The target was PuuR, a helix-turn-helix transcriptional regulator from Planctomycetaceae. The site lay across two stretches of its chain, where short helices give way to loops. One ran from Q19 to G31 and included H21 and L29, and the other ran from Q53 to K65 and included D57, A58 and G60.

Target sequence: MTTIEEKFGKIVRQLREQQGHSQEGFASLAGVHRTYMSSIERGKVQVSIHVAQKLADALGMPLSKVFAQLEKLP

Starting nanobody: QVQLQESGGGLVQAGGSLRLSCAASGSVFNINYFGWYRQAPGKQRELVAVILGTRTYLADSVKGRFTISRDNAKNTVYLQMDSLRPEDTAVYYCNARQRSPDAESYWGQGTQVTVSS

The two are predicted to dock like this:
């Protein structure tokens, strides 16, 4: 069964790629280390609300819209 | 309520430079995100650069050639475009987002950049 961490990581990766960000460039923009960014996208870590907000800020999206897209995943 | 006014577009020869400006007016006190996007005819709009607070991002296709900067006193963001190539030809759009819980997104009308070979 897909975990919430896996769904969140998948949505962040999809939005980042749709916007044309490289993973390393996006991590730098969000203020997170590139290896942590990789772990987030692969669903290997639990992220705090603070980190989720930083990622949404870097996507230029409200955090609520990010979660709305996550909730559409099977 | 935020209005964005782009300027600085035009026709330039390959290898030349242009500086785009995006002046934000209205309720600008909590803007923390500025982005530059571009759209060439028949193509999808693509991200070119972002400034978020003091952090910046540049797309791989423009790294080393473009620079994004912000003047907080003027609520103006700049895109310095050097070593321009014909493939940089597009309408360039400024995007801004307020920090607020609903994080409203605002777009300018766009400015044309045309790079001749």
């Amino acid at each position: 069964m897909t975990t919430i961490e896996e769904k969140f990581g998948k949505i962040v990766r999809q939005l980042r790629e749709q916007q044309g960000h490289s993973q390393e460039g996006f991590a730098s923009l969000a203020g997170v280390h590139r290896t942590y960014m990789s772990s987030i996208e692969r669903g290997k870590v639990q992220v705090s609300i603070h980190v989720a907000q930083k990622l949404a800020d870097a996507l230029g999206m409200p955090l609520s819209k990010v979660f709305a897209q996550l909730e559409k995943l099977p | 309520q935020v209005q964005l006014q782009e300027s600085g577009g035009g026709l330039v020869q390959a290898g030349g430079s242009l500086r785009l400006s995006c002046a934000a007016s209205g309720s600008v006190f909590n803007i923390n995100y500025f982005g530059w996007y571009r759209q060439a005819p028949g193509k999808q709009r693509e991200l070119v650069a972002v400034i978020l607070g003091t952090r910046t991002y540049l797309a791989d296709s423009v790294k080393g050639r473009f620079t994004i900067s912000r003047d907080n006193a003027k609520n103006t963001v700049y895109l310095q475009m050097d070593s321009l190539r014909p493939e940089d030809t597009a309408v360039y759009y400024c995007n801004a987002r307020q920090r607020s819980p609903d994080a409203e997104s605002y777009w300018g009308q766009g400015t044309q950049v045309t790079v001749s070979s």

Residues are numbered sequentially along each chain, not by an antibody scheme. All structures and effects on binding described here were predicted computationally, and none was measured at the bench.

At the start, the nanobody's CDR2 residues V50, L52, R55 and Y57 gathered around target L29, while framework L47 rested on target H21. Y33 in CDR1 and R97 in CDR3 met target G60. Each mutant was made from, and compared with, the best design so far, called the parent sequence.

The first mutant, V50Y/L52V/R97K, was predicted to impair binding severely. No reliable complex emerged. V50 and L52 had both lain against target L29, so enlarging one while shrinking the other may have spoiled that fit, though the three substitutions could not be separated.

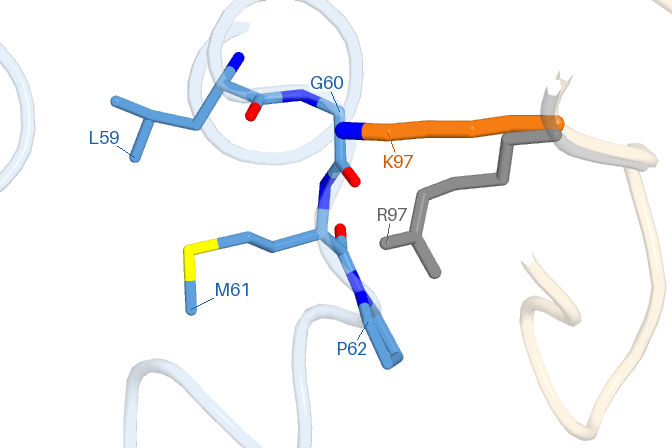
R97K near target L59, G60, M61 and P62, with the mutant laid onto the parent's pose, the old side chain gray, the new one orange and target residues blue. Here and below, any dashes link polar atoms that lie close in one sampled model; the text counts only contacts that most of the models share.

A103G/E104L, in CDR3, was computed to be favorable and became the parent sequence. G103 only brushed target P62 and K65, and position 104 had no lasting contact before or after. Binder R97 gained a hydrogen bond to the backbone of target L59, which suggested an indirect effect through the loop's conformation.

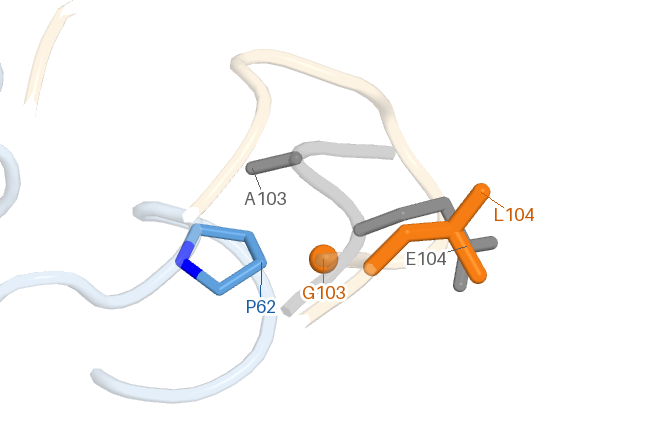
A103G and E104L beside target P62.

With Y33R/R97K/D102Q, predicted affinity rose, and all three were carried forward. Y33 had simply leaned on target G60, whereas R33 hydrogen-bonded to target Q19, H21 and the A58 backbone and lay against L59. Arginine's reach and multiple donors seemed well suited to bridging the two stretches. K97 stayed on target G60 without the bond to L59, and the Q102 backbone bonded to target K65.

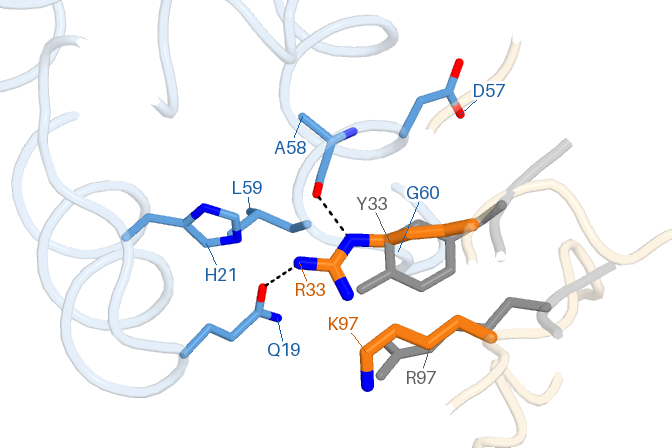
Y33R and R97K with target Q19, H21 and D57 through G60.

L52I/G103S was expected to reduce affinity sharply. I52 kept target L29 and A58 but lost D57, and binder R33 lost its bonds to Q19 and H21 and its contact with L59. S103 settled on target P62, and binder N32 and S100 found new hydrogen bonds, but these apparently could not compensate.

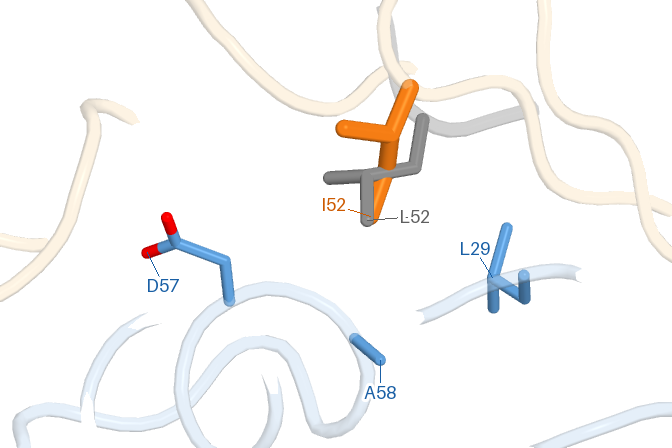
L52I among target L29, D57 and A58.

For Y57F/S100T/Q102F, the predicted effect was negative. F57 still covered target H21, G25 and L29 but, lacking the hydroxyl, could not bond to the S22 backbone. The bonds from binder 102 to target K65 and from R33 to target H21 also disappeared, so lost polar contacts were a plausible cause.

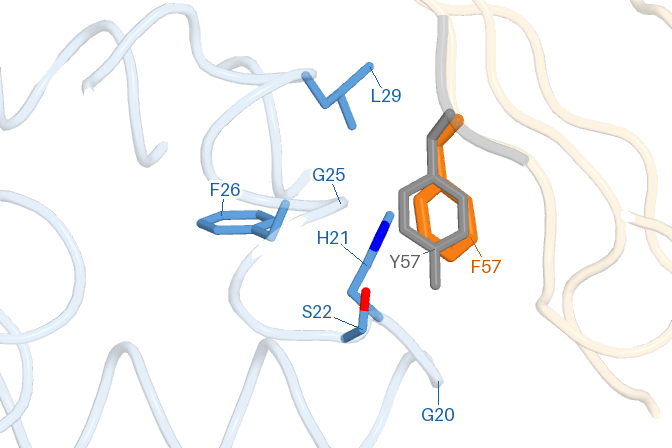
Y57F with target H21, S22, G25 and L29.

V50M/T56M/R99H was computed to be strongly unfavorable, and the nanobody found no dependable placement. In the parent, V50 had fitted against target H21 and L29, T56 had grazed L29, and R99 had formed a salt bridge with target D57. Crowding by methionine and removal of the positive charge could each have contributed.

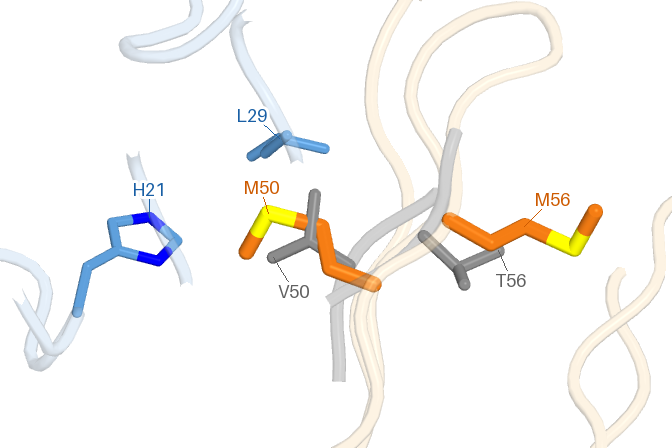
V50M and T56M near target H21 and L29.

Predicted affinity fell steeply with L52I/Y57R/G103E. The nanobody docked differently, with I52 making no persistent contact, R57 lying on target L29 and G31, and E103 skimming target H50 and Q53. The altered CDR2 perhaps no longer fitted its original seat.

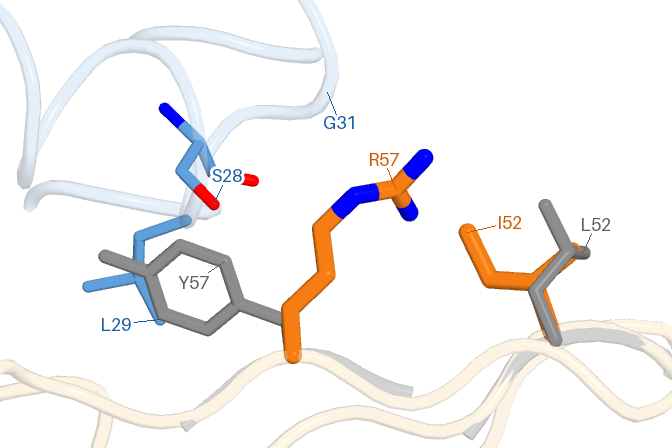
Y57R and L52I near target S28, L29 and G31, with the parent laid onto the mutant's pose.

R33T/S100D was predicted to impair binding. T33 only grazed target D57 and G60, probably being too short to reach the arginine's partners Q19, H21 and A58. D100 stayed at the edge of target P62, and a new bond from binder N32 to the target D57 backbone did not appear to make up the loss.

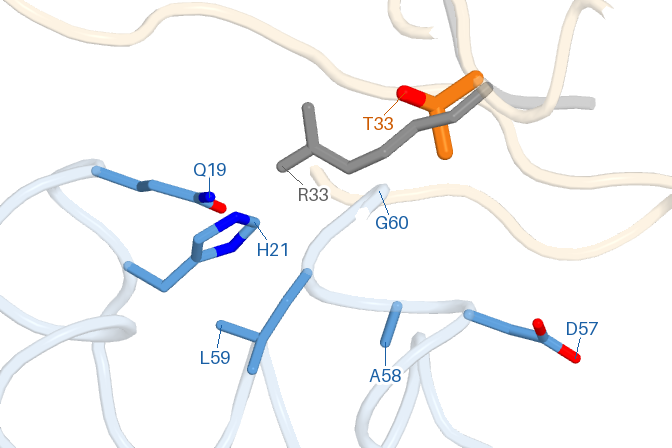
R33T with target Q19, H21 and D57 through G60.

The predicted effect of R55L/P101W was strongly negative. L55 held target L29 but no longer reached G31, while W101, like the proline, hardly met target P62 and K65. Such modest contact changes did not account for the size of the drop.

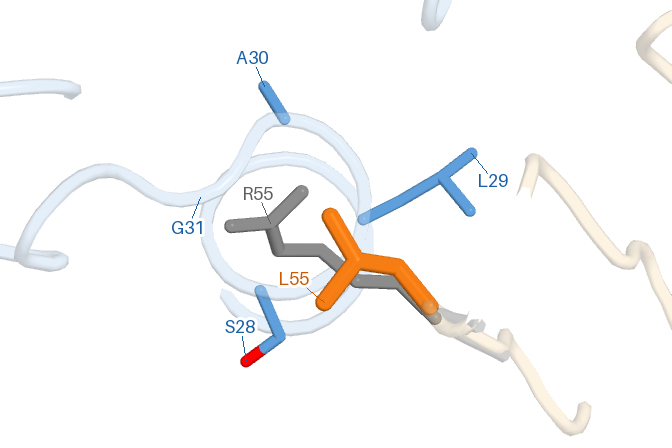
R55L beside target S28, L29, A30 and G31.

L52V/Y57R/S100A was expected to reduce affinity greatly, and it gave no trustworthy pose. L52 and Y57 had together covered much of the surface around target L29, which a shorter valine and a flexible, charged arginine may have failed to do. S100 had been peripheral.

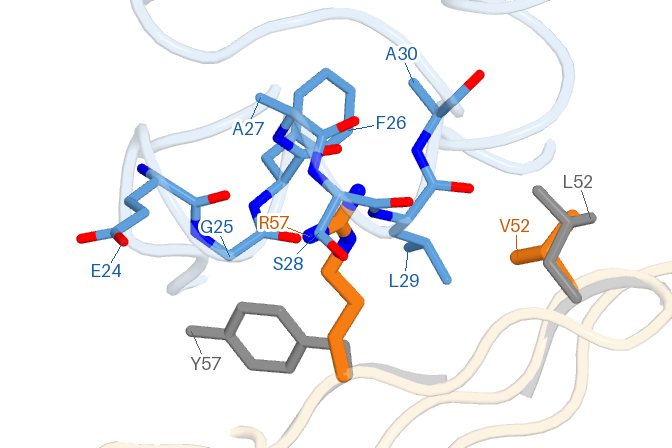
Y57R and L52V near target G25, S28 and L29, with the mutant laid onto the parent's pose.

R99K/G103A was computed to be unfavorable. Although lysine kept the charge, K99 made only glancing contact with target D57 and the salt bridge was gone, hinting that arginine's geometry mattered. A103 pressed on target P62, and the Q102 backbone lost its bond to target K65.

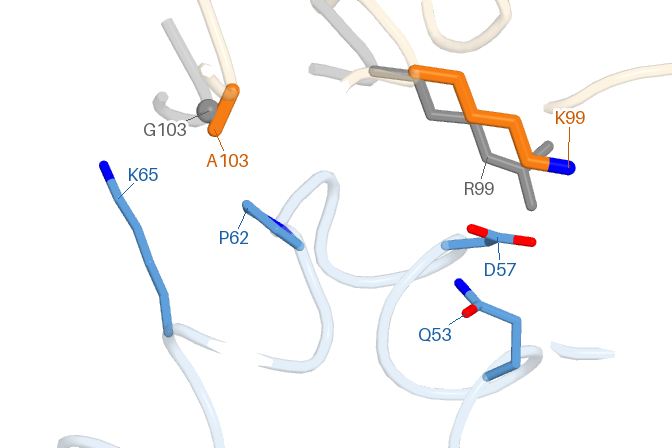
G103A and R99K with target Q53, D57, P62 and K65.

With R33M/Y57L, predicted affinity fell. M33 had length but no side-chain donors, and it merely skirted target D57 through G60. L57 retained the packing on target H21, G25 and L29 without the bond to S22. Nonpolar contact alone seemed insufficient for this pair of positions.

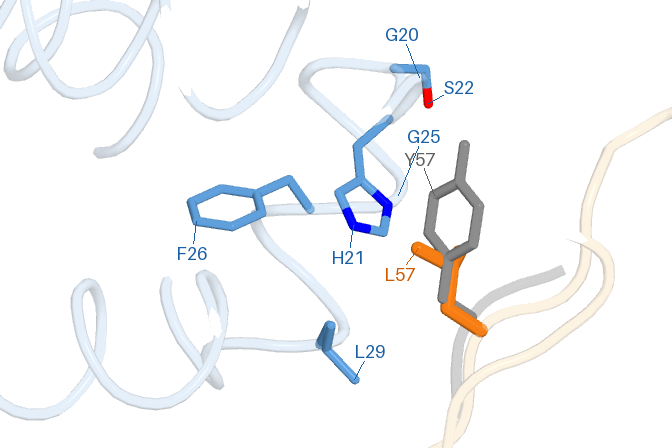
Y57L with target H21, S22, G25 and L29.

L52F/R55G/Y57F was predicted to impair binding drastically. With no reliable complex, the cause remained open, but three residues that had touched target L29 changed together: one grew bulkier, one lost its side chain and one lost its hydroxyl.

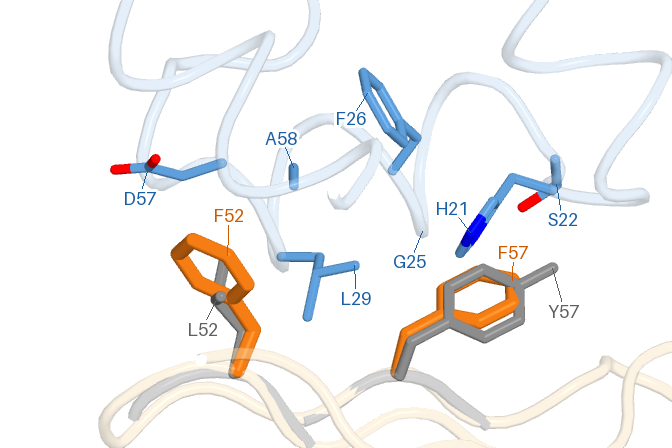
Y57F and L52F near target H21, L29, D57 and A58, with the mutant laid onto the parent's pose.

L52Y/R55T/P101M was computed to be highly unfavorable and could not be placed with confidence. A tyrosine may have been too large for the leucine's space between target L29 and A58, and a threonine too short to reach target G31. P101 had made little contact.

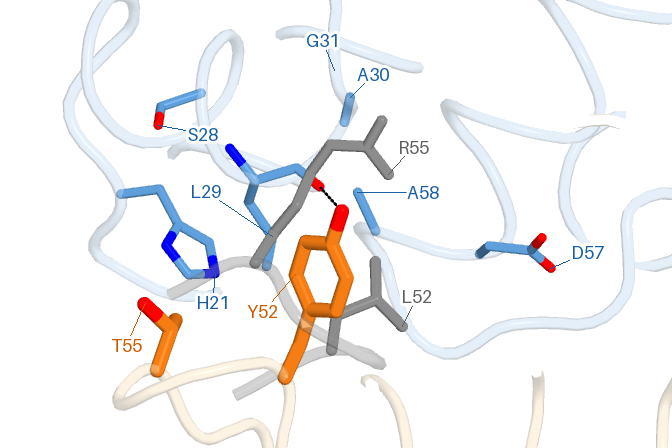
L52Y and R55T with target L29, G31, D57 and A58.

For R55T/Y57S, the predicted loss of affinity was large. Both smaller residues still touched target L29, and S57 bonded to the target G25 backbone, but their contacts with G31, H21 and S22 were gone. A hydrogen bond evidently could not stand in for the coverage of two long side chains.

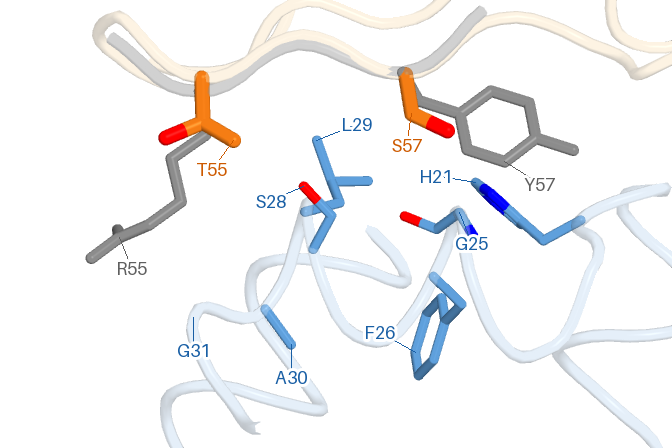
Y57S and R55T with target H21, G25, L29 and G31.

R99S/P101S was expected to reduce affinity. S99 made no lasting contact, leaving target D57 without its salt bridge, while S101 stayed on the fringe of target P62. The missing ion pair was the likelier cause, though removing proline might also have loosened CDR3.

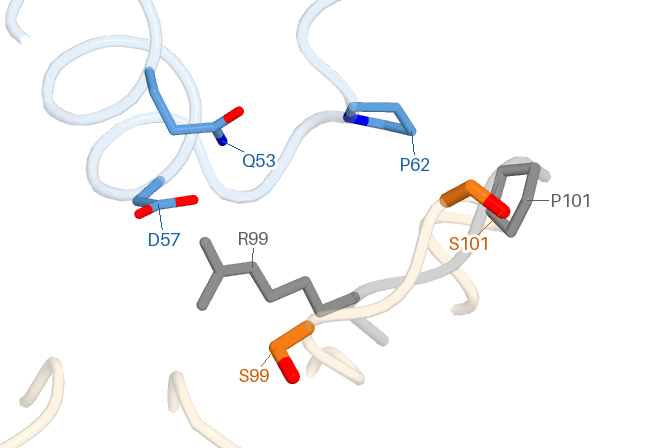
P101S and R99S near target Q53, D57 and P62.

R55P/Y57G had a strongly negative predicted effect, with no dependable pose. It removed two large side chains that had spanned target H21, G25, L29 and G31, and proline and glycine may also have distorted the CDR2 backbone.

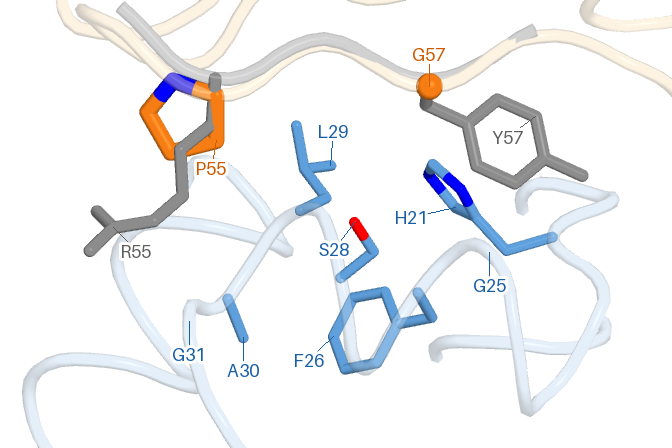
Y57G and R55P near target H21, G25, L29 and G31, with the mutant laid onto the parent's pose.

Predicted affinity declined with R33Y/Y57D/G103Q. The restored Y33 returned to target G60, giving up the arginine's hydrogen bonds. Binder D57 bonded to target H21 and touched G25 but no longer packed on L29. Q103 lay on target P62, and the Q102 bond to target K65 vanished, so there were several candidate causes.

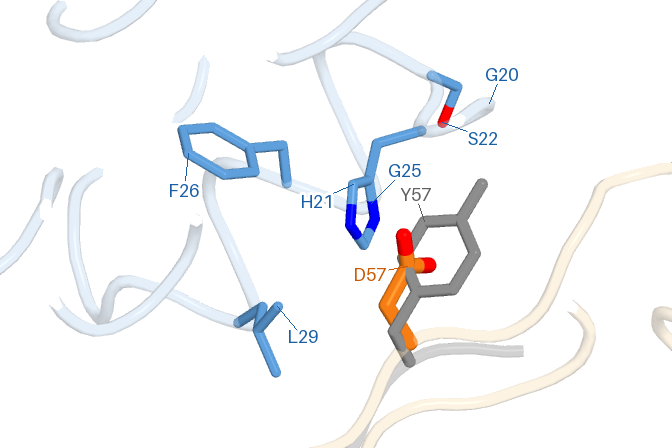
Y57D with target H21, S22, G25 and L29.

Y57E/S100T/Q102E was predicted to improve binding and became the parent sequence. E57 hydrogen-bonded to target H21, as aspartate had, but also kept the packing on H21, G25 and L29, plausibly thanks to its extra methylene. T100 remained marginal, and E102 kept the backbone bond to target K65, whose charge may have suited it. Binder R33 gained a bond to the target L59 backbone. No single substitution could be credited.

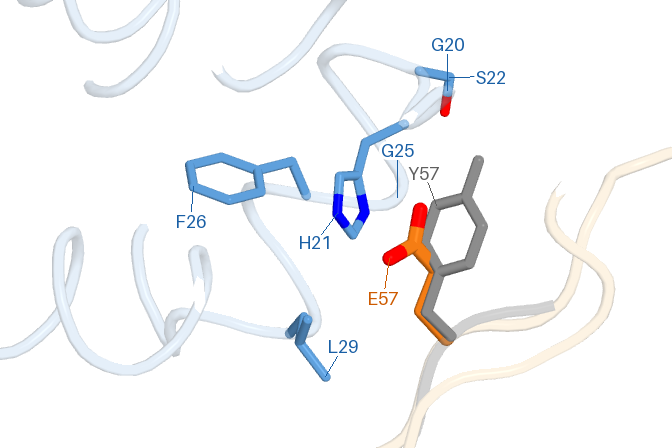
Y57E with target H21, S22, G25 and L29.

That mutant was the best design overall. It differed from the start by Y33R/Y57E/R97K/S100T/D102E/A103G/E104L, had a confidently modelled interface and was predicted to bind far better.

Final nanobody: QVQLQESGGGLVQAGGSLRLSCAASGSVFNINRFGWYRQAPGKQRELVAVILGTRTELADSVKGRFTISRDNAKNTVYLQMDSLRPEDTAVYYCNAKQRTPEGLSYWGQGTQVTVSS

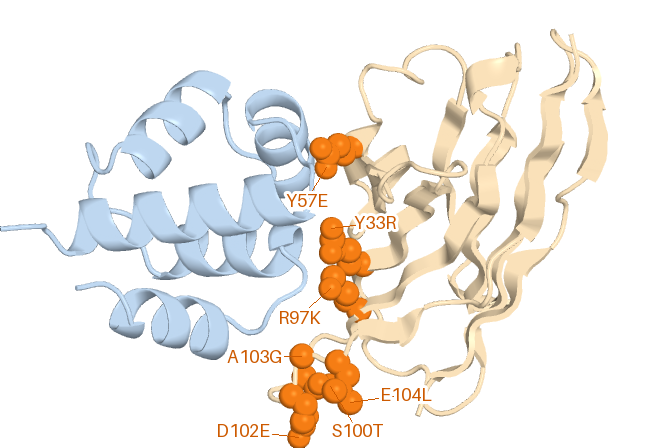
The final complex, with the target pale blue, the binder pale orange and the side chains that differ from the start as orange spheres.

Because substitutions always came in groups, the lessons for individual positions remained inferences. The predictions favored a close-fitting CDR2 around target L29, with a compact valine at binder 50, leucine at 52 and a long arginine at 55 reaching target G31. Every mutant that altered one of these three was computed to be much worse. At binder 57 they favored a side chain that both packed on target H21, G25 and L29 and offered a hydrogen bond, as glutamate and tyrosine did.

Around that core, the predictions favored two arginines, R33 donating hydrogen bonds to target Q19, H21 and the A58 and L59 backbone, and R99 pairing with target D57. Binder L47 on target H21, K97 on G60 and the E102 backbone on K65 completed the interface, with glycine preferred at 103. The predictions argued against resizing or reshaping the three CDR2 anchors, against short, purely nonpolar or positive side chains at binder 57, and against replacing either of those arginines, even with lysine at 99.